Mutating a minibinder against a tRNA methyltransferase

The target is tRNA (guanine-N(7)-)-methyltransferase from Caulobacter vibrioides: MTTPQQPHGPLRSFGRLKSRPVKPRQQALLDTLLPEIAVPTGPFQPLDLMPEAKAVWLEIGFGGGEHMASQAGRNPETLVIGAEPFVNGVASAVRHVEEQALKNVRIHEGDARDVVDWLPDACLDRVFIMFPDPWHKARHNKRRLIQPEFVAKLARVMKPGAALRFATDWADYAEWTTERVLADPSFRFADEAADRNAIPADHVTTRYEEKKLGDCAPVFLDFTRG

The starting design is an 80-residue minibinder: MEFIEVDLDGHEVIISKVDDEELEIYAADSNRPVYVLIEGDEVDLTPPPNPEDEIEKKVYEFAKELMRSKGFKVLDDDDD

Predicted starting complex, target first:
Amino acid sequence: MTTPQQPHGPLRSFGRLKSRPVKPRQQALLDTLLPEIAVPTGPFQPLDLMPEAKAVWLEIGFGGGEHMASQAGRNPETLVIGAEPFVNGVASAVRHVEEQALKNVRIHEGDARDVVDWLPDACLDRVFIMFPDPWHKARHNKRRLIQPEFVAKLARVMKPGAALRFATDWADYAEWTTERVLADPSFRFADEAADRNAIPADHVTTRYEEKKLGDCAPVFLDFTRG
Amino acid sequence: MEFIEVDLDGHEVIISKVDDEELEIYAADSNRPVYVLIEGDEVDLTPPPNPEDEIEKKVYEFAKELMRSKGFKVLDDDDD
């Protein structure tokens, strides 16, 4: 055991401050490419970012970016906007954008609520919310992304007929989401009879799913904005 | 945002302050952080580590020990 350095005061007492959250290659991408593909801060028009876009999609909580990058690659005429607060996920996603030479992705490092607040009315054709943090303990449920206020904000930015897909591997969160989304008159299930455990044909398995950390098989809830 | 890097048994671990009530603690190449939620002199850690992931378990225990060393009471994982 080495003798530790002198500890600092309360907030400083977590150790010596540093500024190296990711590996050097990933940090270079965050410093150079990310600023070029960042979502603008504040209100913006998606078609100003890609005037030729035939559709605009939002992925909330894209994690490492595998699903987002695959969707963007498969749909080169679609502007795909993603939001992710975790720096490791953002770095991974920027790497995917570079490696696949994607030109139709814009990334927000931060809270997806920022992007939803900045977006204009009825501009989105599709929203993906893929395996958001479950906050499964009752005292943490207030942290869940899916709240009535947020559902109403999604309804504002989604076009009539737009699709919302929510995926979770926590049974309580699936029930929670169903209740709250369907309580908003703007939403209905896309297919009342769908098997919610069937993997959608357009789905791309994420690294999170491969770890099987939830309490159930993945549940896919597909809603239509009326 | 403040970042602190520590070595934990040869693993690079990041302590990141989100705000006065929340820290994120994670291995540098991890898929997700441990959230440290601060309320008064108590802290709550979530999510529990994958029991088959030795690094996640070490990070989780490190986070508990760190917060105890700062005078916080760490709530049990089973408390609701």
């Amino acid at each position: 055991m080495t003798t530790p350095q002198q500890p600092h005061g309360p907030l400083r007492s977590f150790g010596r401050l540093k500024s190296r959250p990711v590996k050097p290659r990933q940090q270079a991408l965050l410093d150079t490419l990310l600023p070029e593909i960042a979502v603008p801060t504040g209100p913006f028009q998606p078609l100003d970012l890609m005037p030729e876009a035939k559709a605009v999609w939002l992925e909330i909580g894209f994690g490492g970016g595998e699903h987002m990058a695959s969707q963007a690659g498969r749909n080169p005429e679609t502007l795909v906007i993603g939001a992710e607060p975790f720096v490791n996920g953002v770095a991974s996603a920027v790497r995917h954008v570079e490696e696949q030479a994607l030109k139709n992705v814009r990334i927000h490092e931060g809270d997806a609520r920022d992007v939803v607040d900045w977006l204009p009315d009825a501009c989105l054709d599709r929203v993906f919310i893929m395996f958001p943090d479950p906050w499964h303990k009752a005292r943490h449920n207030k942290r869940r992304l899916i709240q009535p206020e947020f559902v109403a904000k999604l309804a504002r930015v989604m076009k009539p007929g737009a699709a919302l897909r929510f995926a979770t591997d926590w049974a309580d969160y699936a029930e929670w989401t169903t209740e709250r989304v369907l309580a908003d008159p703007s939403f209905r299930f896309a297919d009342e009879a769908a098997d919610r455990n069937a993997i959608p044909a357009d789905h791309v398995t994420t690294r999170y799913e491969e770890k099987k950390l939830g309490d159930c098989a993945p549940v896919f809830l597909d809603f239509t904005r009326g | 945002m403040e970042f602190i890097e520590v070595d934990l048994d040869g693993h690079e671990v990041i302590i990141s302050k989100v705000d006065d009530e929340e820290l994120e603690i994670y291995a540098a190449d991890s898929n997700r952080p441990v959230y440290v939620l601060i309320e008064g002199d108590e802290v709550d850690l979530t999510p529990p580590p994958n029991p088959e992931d030795e690094i996640e378990k070490k990070v989780y225990e490190f986070a508990k020990e760190l917060m105890r060393s700062k005078g916080f009471k760490v709530l049990d994982d089973d408390d609701d």

The site consists largely of loops. It includes a basic stretch near the target's N-terminus, around Phe14 to Pro21, a patch at Phe86 and Asn88, and a segment from Asp133 to Arg143. The binder meets these mainly with its beta strands. All structures and effects on binding here are inferred by computation, not measured. Each mutant is made from the parent, the best binder so far, and compared with it.

1. What does threonine in place of Leu37, on strand 4, do? It is predicted to be severely damaging, and the parent stays. Leu37 rests against target Trp135, His140 and Arg143. The mutant cannot be placed reliably, so its contacts are unknown, but a shorter, polar side chain plausibly covers these rings poorly.

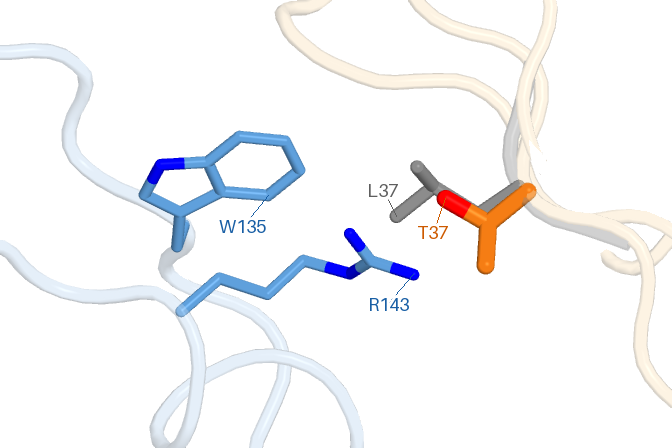
Threonine (orange) in place of Leu37 (gray) beside target Trp135 and Arg143 (blue), with the old binder laid onto the new pose. Throughout, dashed lines are the polar contacts of just the one model drawn; the description keeps to bonds found in a majority of the models.

2. How does the binder fare with methionine in place of Ile4, on strand 1, and tryptophan in place of Tyr26, on strand 3? It scores level with the parent, and neither mutation is kept. Ile4 lies along target Phe14 to Leu17, whereas methionine, in a shifted pose, meets His8, Gly9 and Phe14. Tryptophan retains target Phe86 but loses Asn88. Gains and losses may cancel.

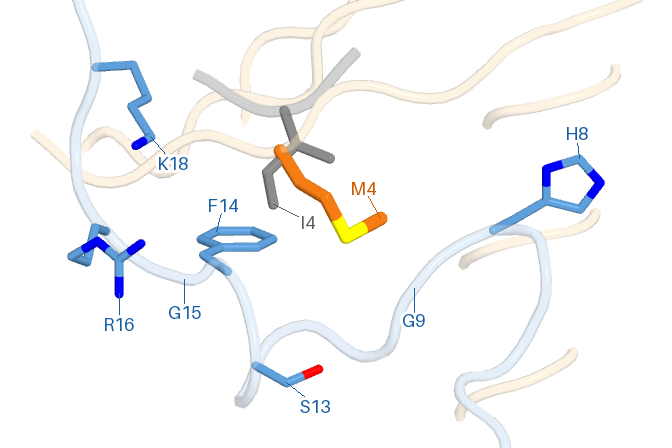
Methionine in place of Ile4, with target His8, Gly9 and Phe14.

3. What follows from tyrosine in place of Thr46, on strand 5? Predicted binding is stronger, and this mutant becomes the parent. Threonine touches target Trp135 and His140. Tyrosine spreads across Asp133, Pro134 and Trp135 and hydrogen-bonds to the Trp135 backbone. The binder shifts, its Leu37 losing target His140, but the broad ring seems to cover this loop well enough to outweigh that.

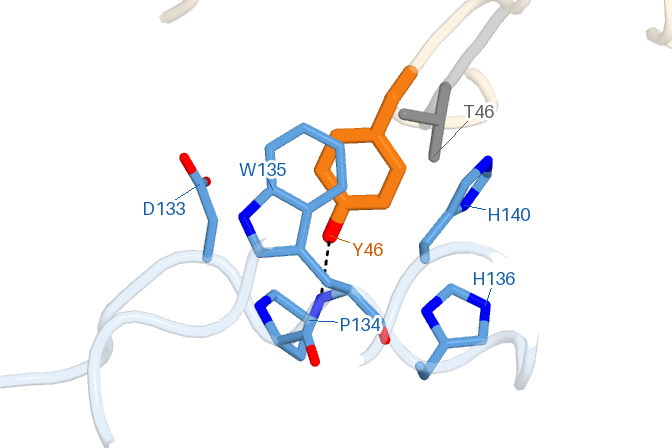
Tyrosine in place of Thr46, with target Asp133, Pro134, Trp135 and His140.

4. What about arginine in place of Phe3, on strand 1, with leucine in place of Lys70, in the helix? The pair is predicted to be tolerated, without gain, so the parent stands. Phe3 runs along target Lys18 to Pro21 and pairs its backbone with Lys18, while arginine contacts Leu17 and Ser19. Leucine gives up the lysine's contact with target Phe14. New contacts nearer the target's N-terminus may compensate.

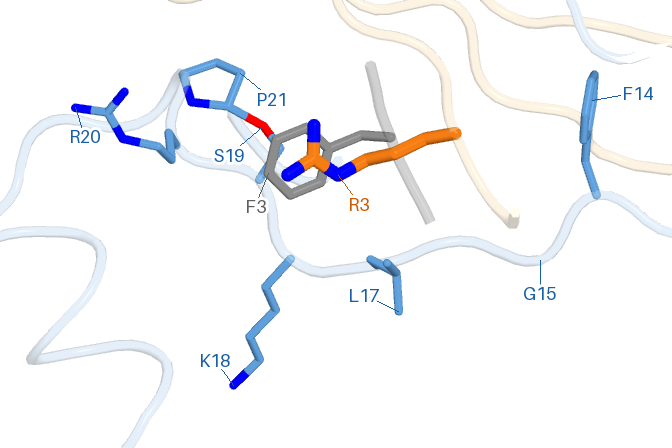
Arginine in place of Phe3, with target Leu17 to Pro21.

5. How do arginine in place of Glu2, on strand 1, and alanine in place of Tyr46 affect the design? Predicted binding is probably weaker, and both are dropped. Glu2 has no stable partner in this parent, while arginine hydrogen-bonds to the backbone of target Lys18 and touches Ser19. Alanine still meets target Trp135 but loses Asp133, Pro134 and the hydrogen bond. Removal of the ring is a likely cause, although the mutations are not tested apart.

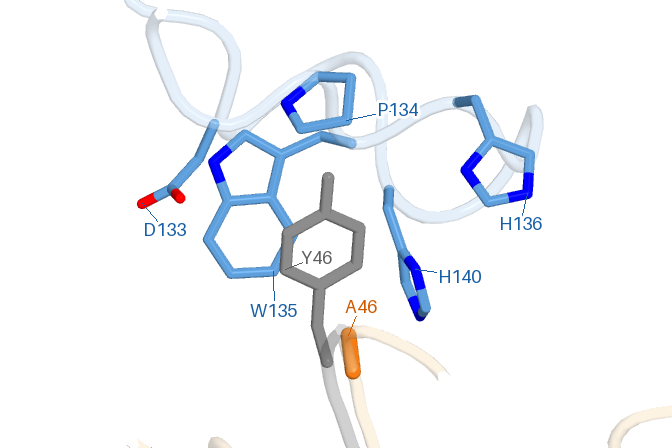
Alanine in place of Tyr46, with target Asp133, Pro134 and Trp135.

6. What is the effect of glutamine in place of Pro48, in the loop after strand 5? Predicted binding is about the same, and proline stays. Proline leans on target His136, whereas glutamine finds no lasting partner. The pose moves and binder Glu2 picks up target Pro4 and Gln5, so the lost contact may be either minor or offset.

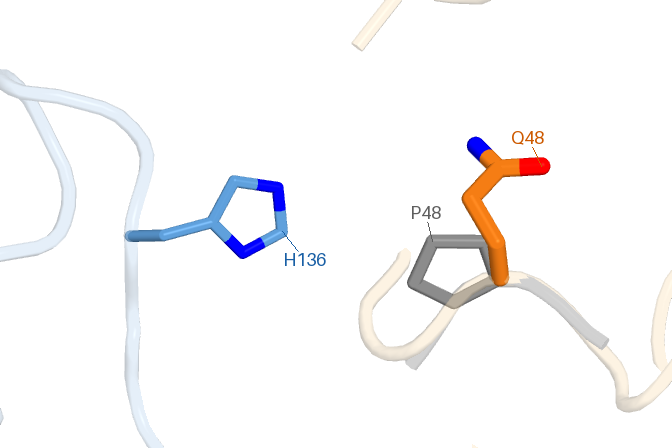
Glutamine in place of Pro48, with target His136.

7. What happens with glutamate in place of Ser16, on strand 2, and isoleucine in place of Asn31, in a loop? The mutant is predicted to bind more tightly, and both mutations carry forward. Serine has no regular contact, but the longer, acidic glutamate forms a salt bridge with target Arg20. Isoleucine trades a hydrogen bond to target Arg207 for packing against Arg207 and Lys211, presumably along their hydrocarbon stems. Either mutation, or both, could supply the gain.

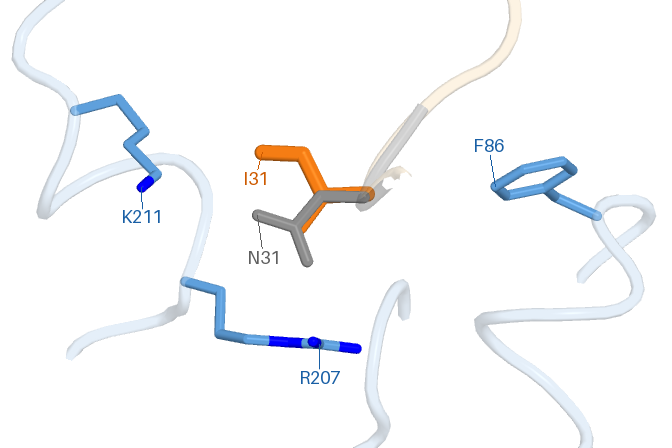
Isoleucine in place of Asn31, with target Phe86, Arg207 and Lys211.

8. Where does tyrosine in place of Phe3 leave the binder? It scores alongside the parent, which is retained. Phenylalanine contacts target Leu17 and Arg20, pairing its backbone with Leu17. Tyrosine lies along Lys18 to Arg20 and hydrogen-bonds to the backbones of Lys18 and Arg20. Such bonds replace bonds to water, which may explain the lack of net gain.

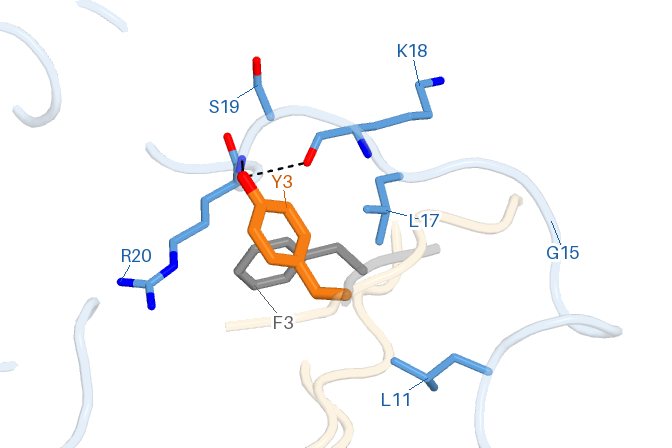
Tyrosine in place of Phe3, with target Leu17 to Arg20.

9. What comes of tyrosine in place of Glu2? It is predicted to be tolerated but no better, and is not adopted. In this parent, glutamate forms a salt bridge with target Arg16. Tyrosine instead lies against Arg20 and hydrogen-bonds to it, while binder Glu5 gains a salt bridge with target Lys18. Strand 1 appears to have several comparable arrangements.

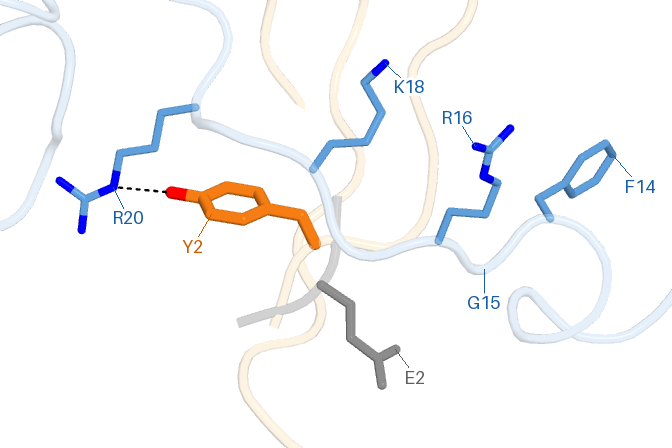
Tyrosine in place of Glu2, with target Arg16, Lys18 and Arg20.

10. How does lysine in place of Glu12, on strand 2, compare? It scores slightly above the parent and replaces it. Glutamate only grazes target Pro21, and lysine has no consistent partner, so local contacts do not explain the result. Elsewhere, binder Asp77 gains a salt bridge with target Lys137, which may be an indirect benefit.

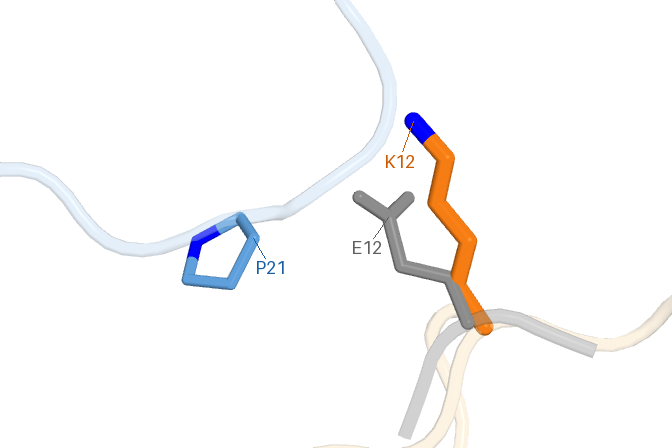
Lysine in place of Glu12, with target Pro21.

11. What does tyrosine in place of Leu66, in the helix, do? Predicted binding is essentially unchanged, and leucine stays. Leu66 does not engage the target consistently in this parent, and tyrosine merely brushes target Leu11. Although the pose shifts, the ring apparently finds little surface to cover.

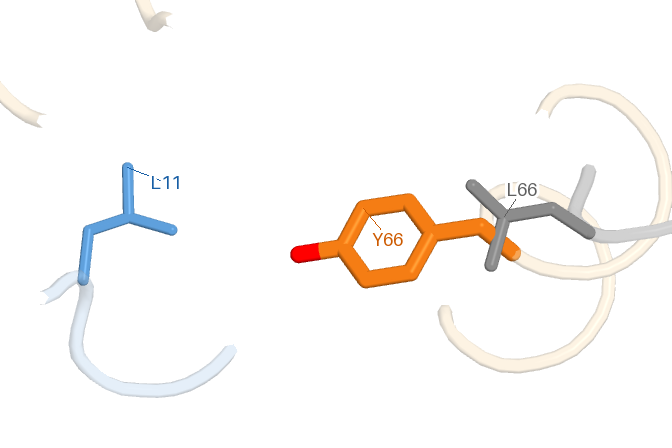
Tyrosine in place of Leu66, with target Leu11.

12. What about aspartate in place of Met1, at the N-terminus, with leucine in place of Ala28, in a loop? The mutant scores about even with the parent and is set aside. Either residue at position 1 only skims target Arg20. Leucine adds contact with target Lys23 and preserves the hydrogen bond to Asn88, which uses the binder's backbone. Binder Tyr35 loses its hydrogen bond to target Asp133, perhaps offsetting any gain.

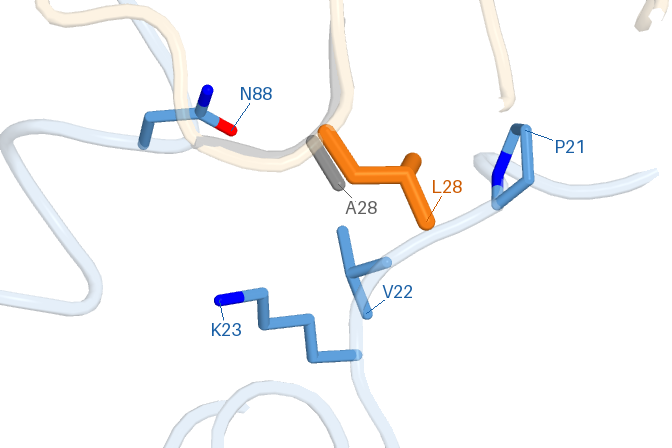
Leucine in place of Ala28, with target Lys23 and Asn88.

13. What results from alanine in place of Ile4 and tyrosine in place of Asp80, at the C-terminus? Together they are predicted to be neutral, and the parent remains. Ile4 has no persistent contact in this parent, and alanine sits only loosely by target Phe14, Gly15 and Leu17. Neither residue at position 80 holds onto the target, so there seems little to lose at either position.

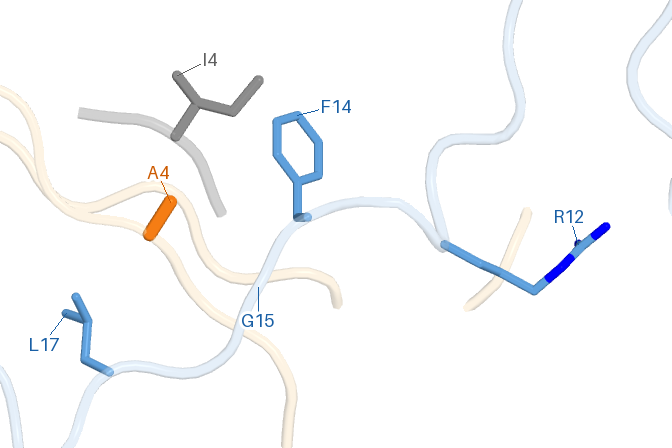
Alanine in place of Ile4, with target Phe14, Gly15 and Leu17.

14. How does the design respond to serine in place of Asp44 and phenylalanine in place of Tyr46, both on strand 5? The pair is predicted to be slightly advantageous, giving a new parent. Serine keeps the hydrogen bond to target His140 but loses the salt bridge with Arg139. Phenylalanine gives up target His140 and the hydrogen bond to Trp135, yet spans Asp133 to His136. This suggests that the ring matters more than its hydroxyl, though neither mutation can be credited alone.

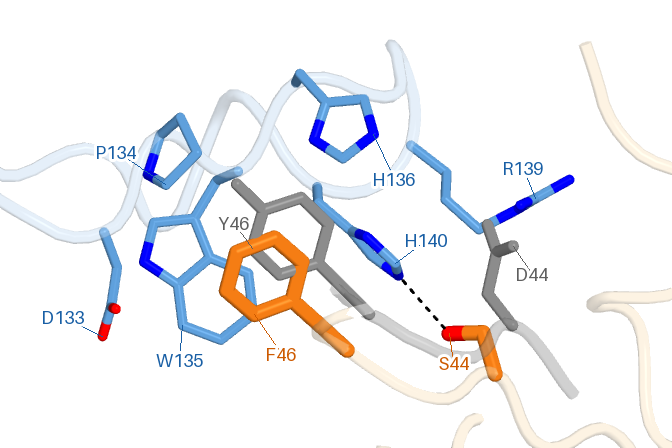
Serine in place of Asp44 and phenylalanine in place of Tyr46, with target Asp133 to His136, Arg139 and His140.

15. What happens with tyrosine in place of Pro33, in the loop before strand 4, and asparagine in place of Ser44? The mutant scores far below the parent and is discarded. Proline sits against target Phe86, and serine hydrogen-bonds to target His140. No dependable pose emerges for the mutant. Larger side chains might crowd these spots, or losing proline might loosen the loop, but the cause is unresolved.

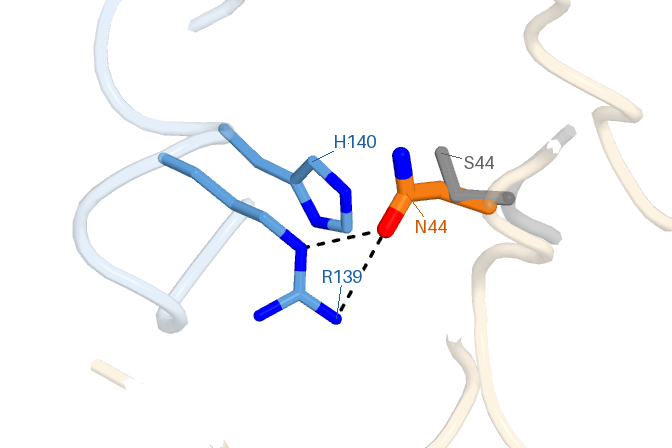
Asparagine in place of Ser44, with target Arg139 and His140.

The best design is mutant 14, which scores far above the start and carries Lys12, Glu16, Ile31, Ser44 and Phe46: MEFIEVDLDGHKVIIEKVDDEELEIYAADSIRPVYVLIEGDEVSLFPPPNPEDEIEKKVYEFAKELMRSKGFKVLDDDDD

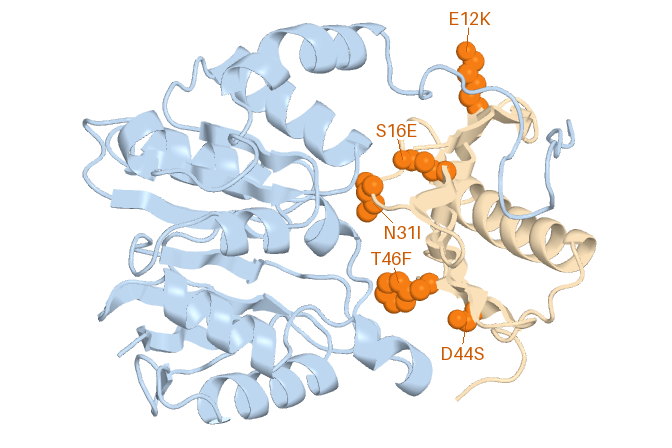
The whole final complex, with the target pale blue, the binder pale orange and side chains that differ from the start as orange spheres.

This interface is modelled with moderate confidence. The predictions favor hydrophobic cover around target Trp135, supplied by leucine at binder position 37 and an aromatic ring at 46. Nearby, they accept serine or aspartate at 44 as a hydrogen-bond partner for target His140. They also favor, as a pair, glutamate at 16 facing target Arg20 and isoleucine at 31 against target Lys211, with a slight, unexplained preference for lysine at 12. In the final model, binder Tyr26 and Pro33 cover target Phe86, the backbone at 27, 28 and 30 hydrogen-bonds to target Asn88, and binder Glu22, Asp29 and Glu39 pair with target Arg143, Lys23 and Lys142, respectively.

The predictions argue against threonine at 37, against combining tyrosine at 33 with asparagine at 44, and probably against shrinking 46 to alanine. Mutations tried in strand 1, the helix and the chain ends bring no predicted gain.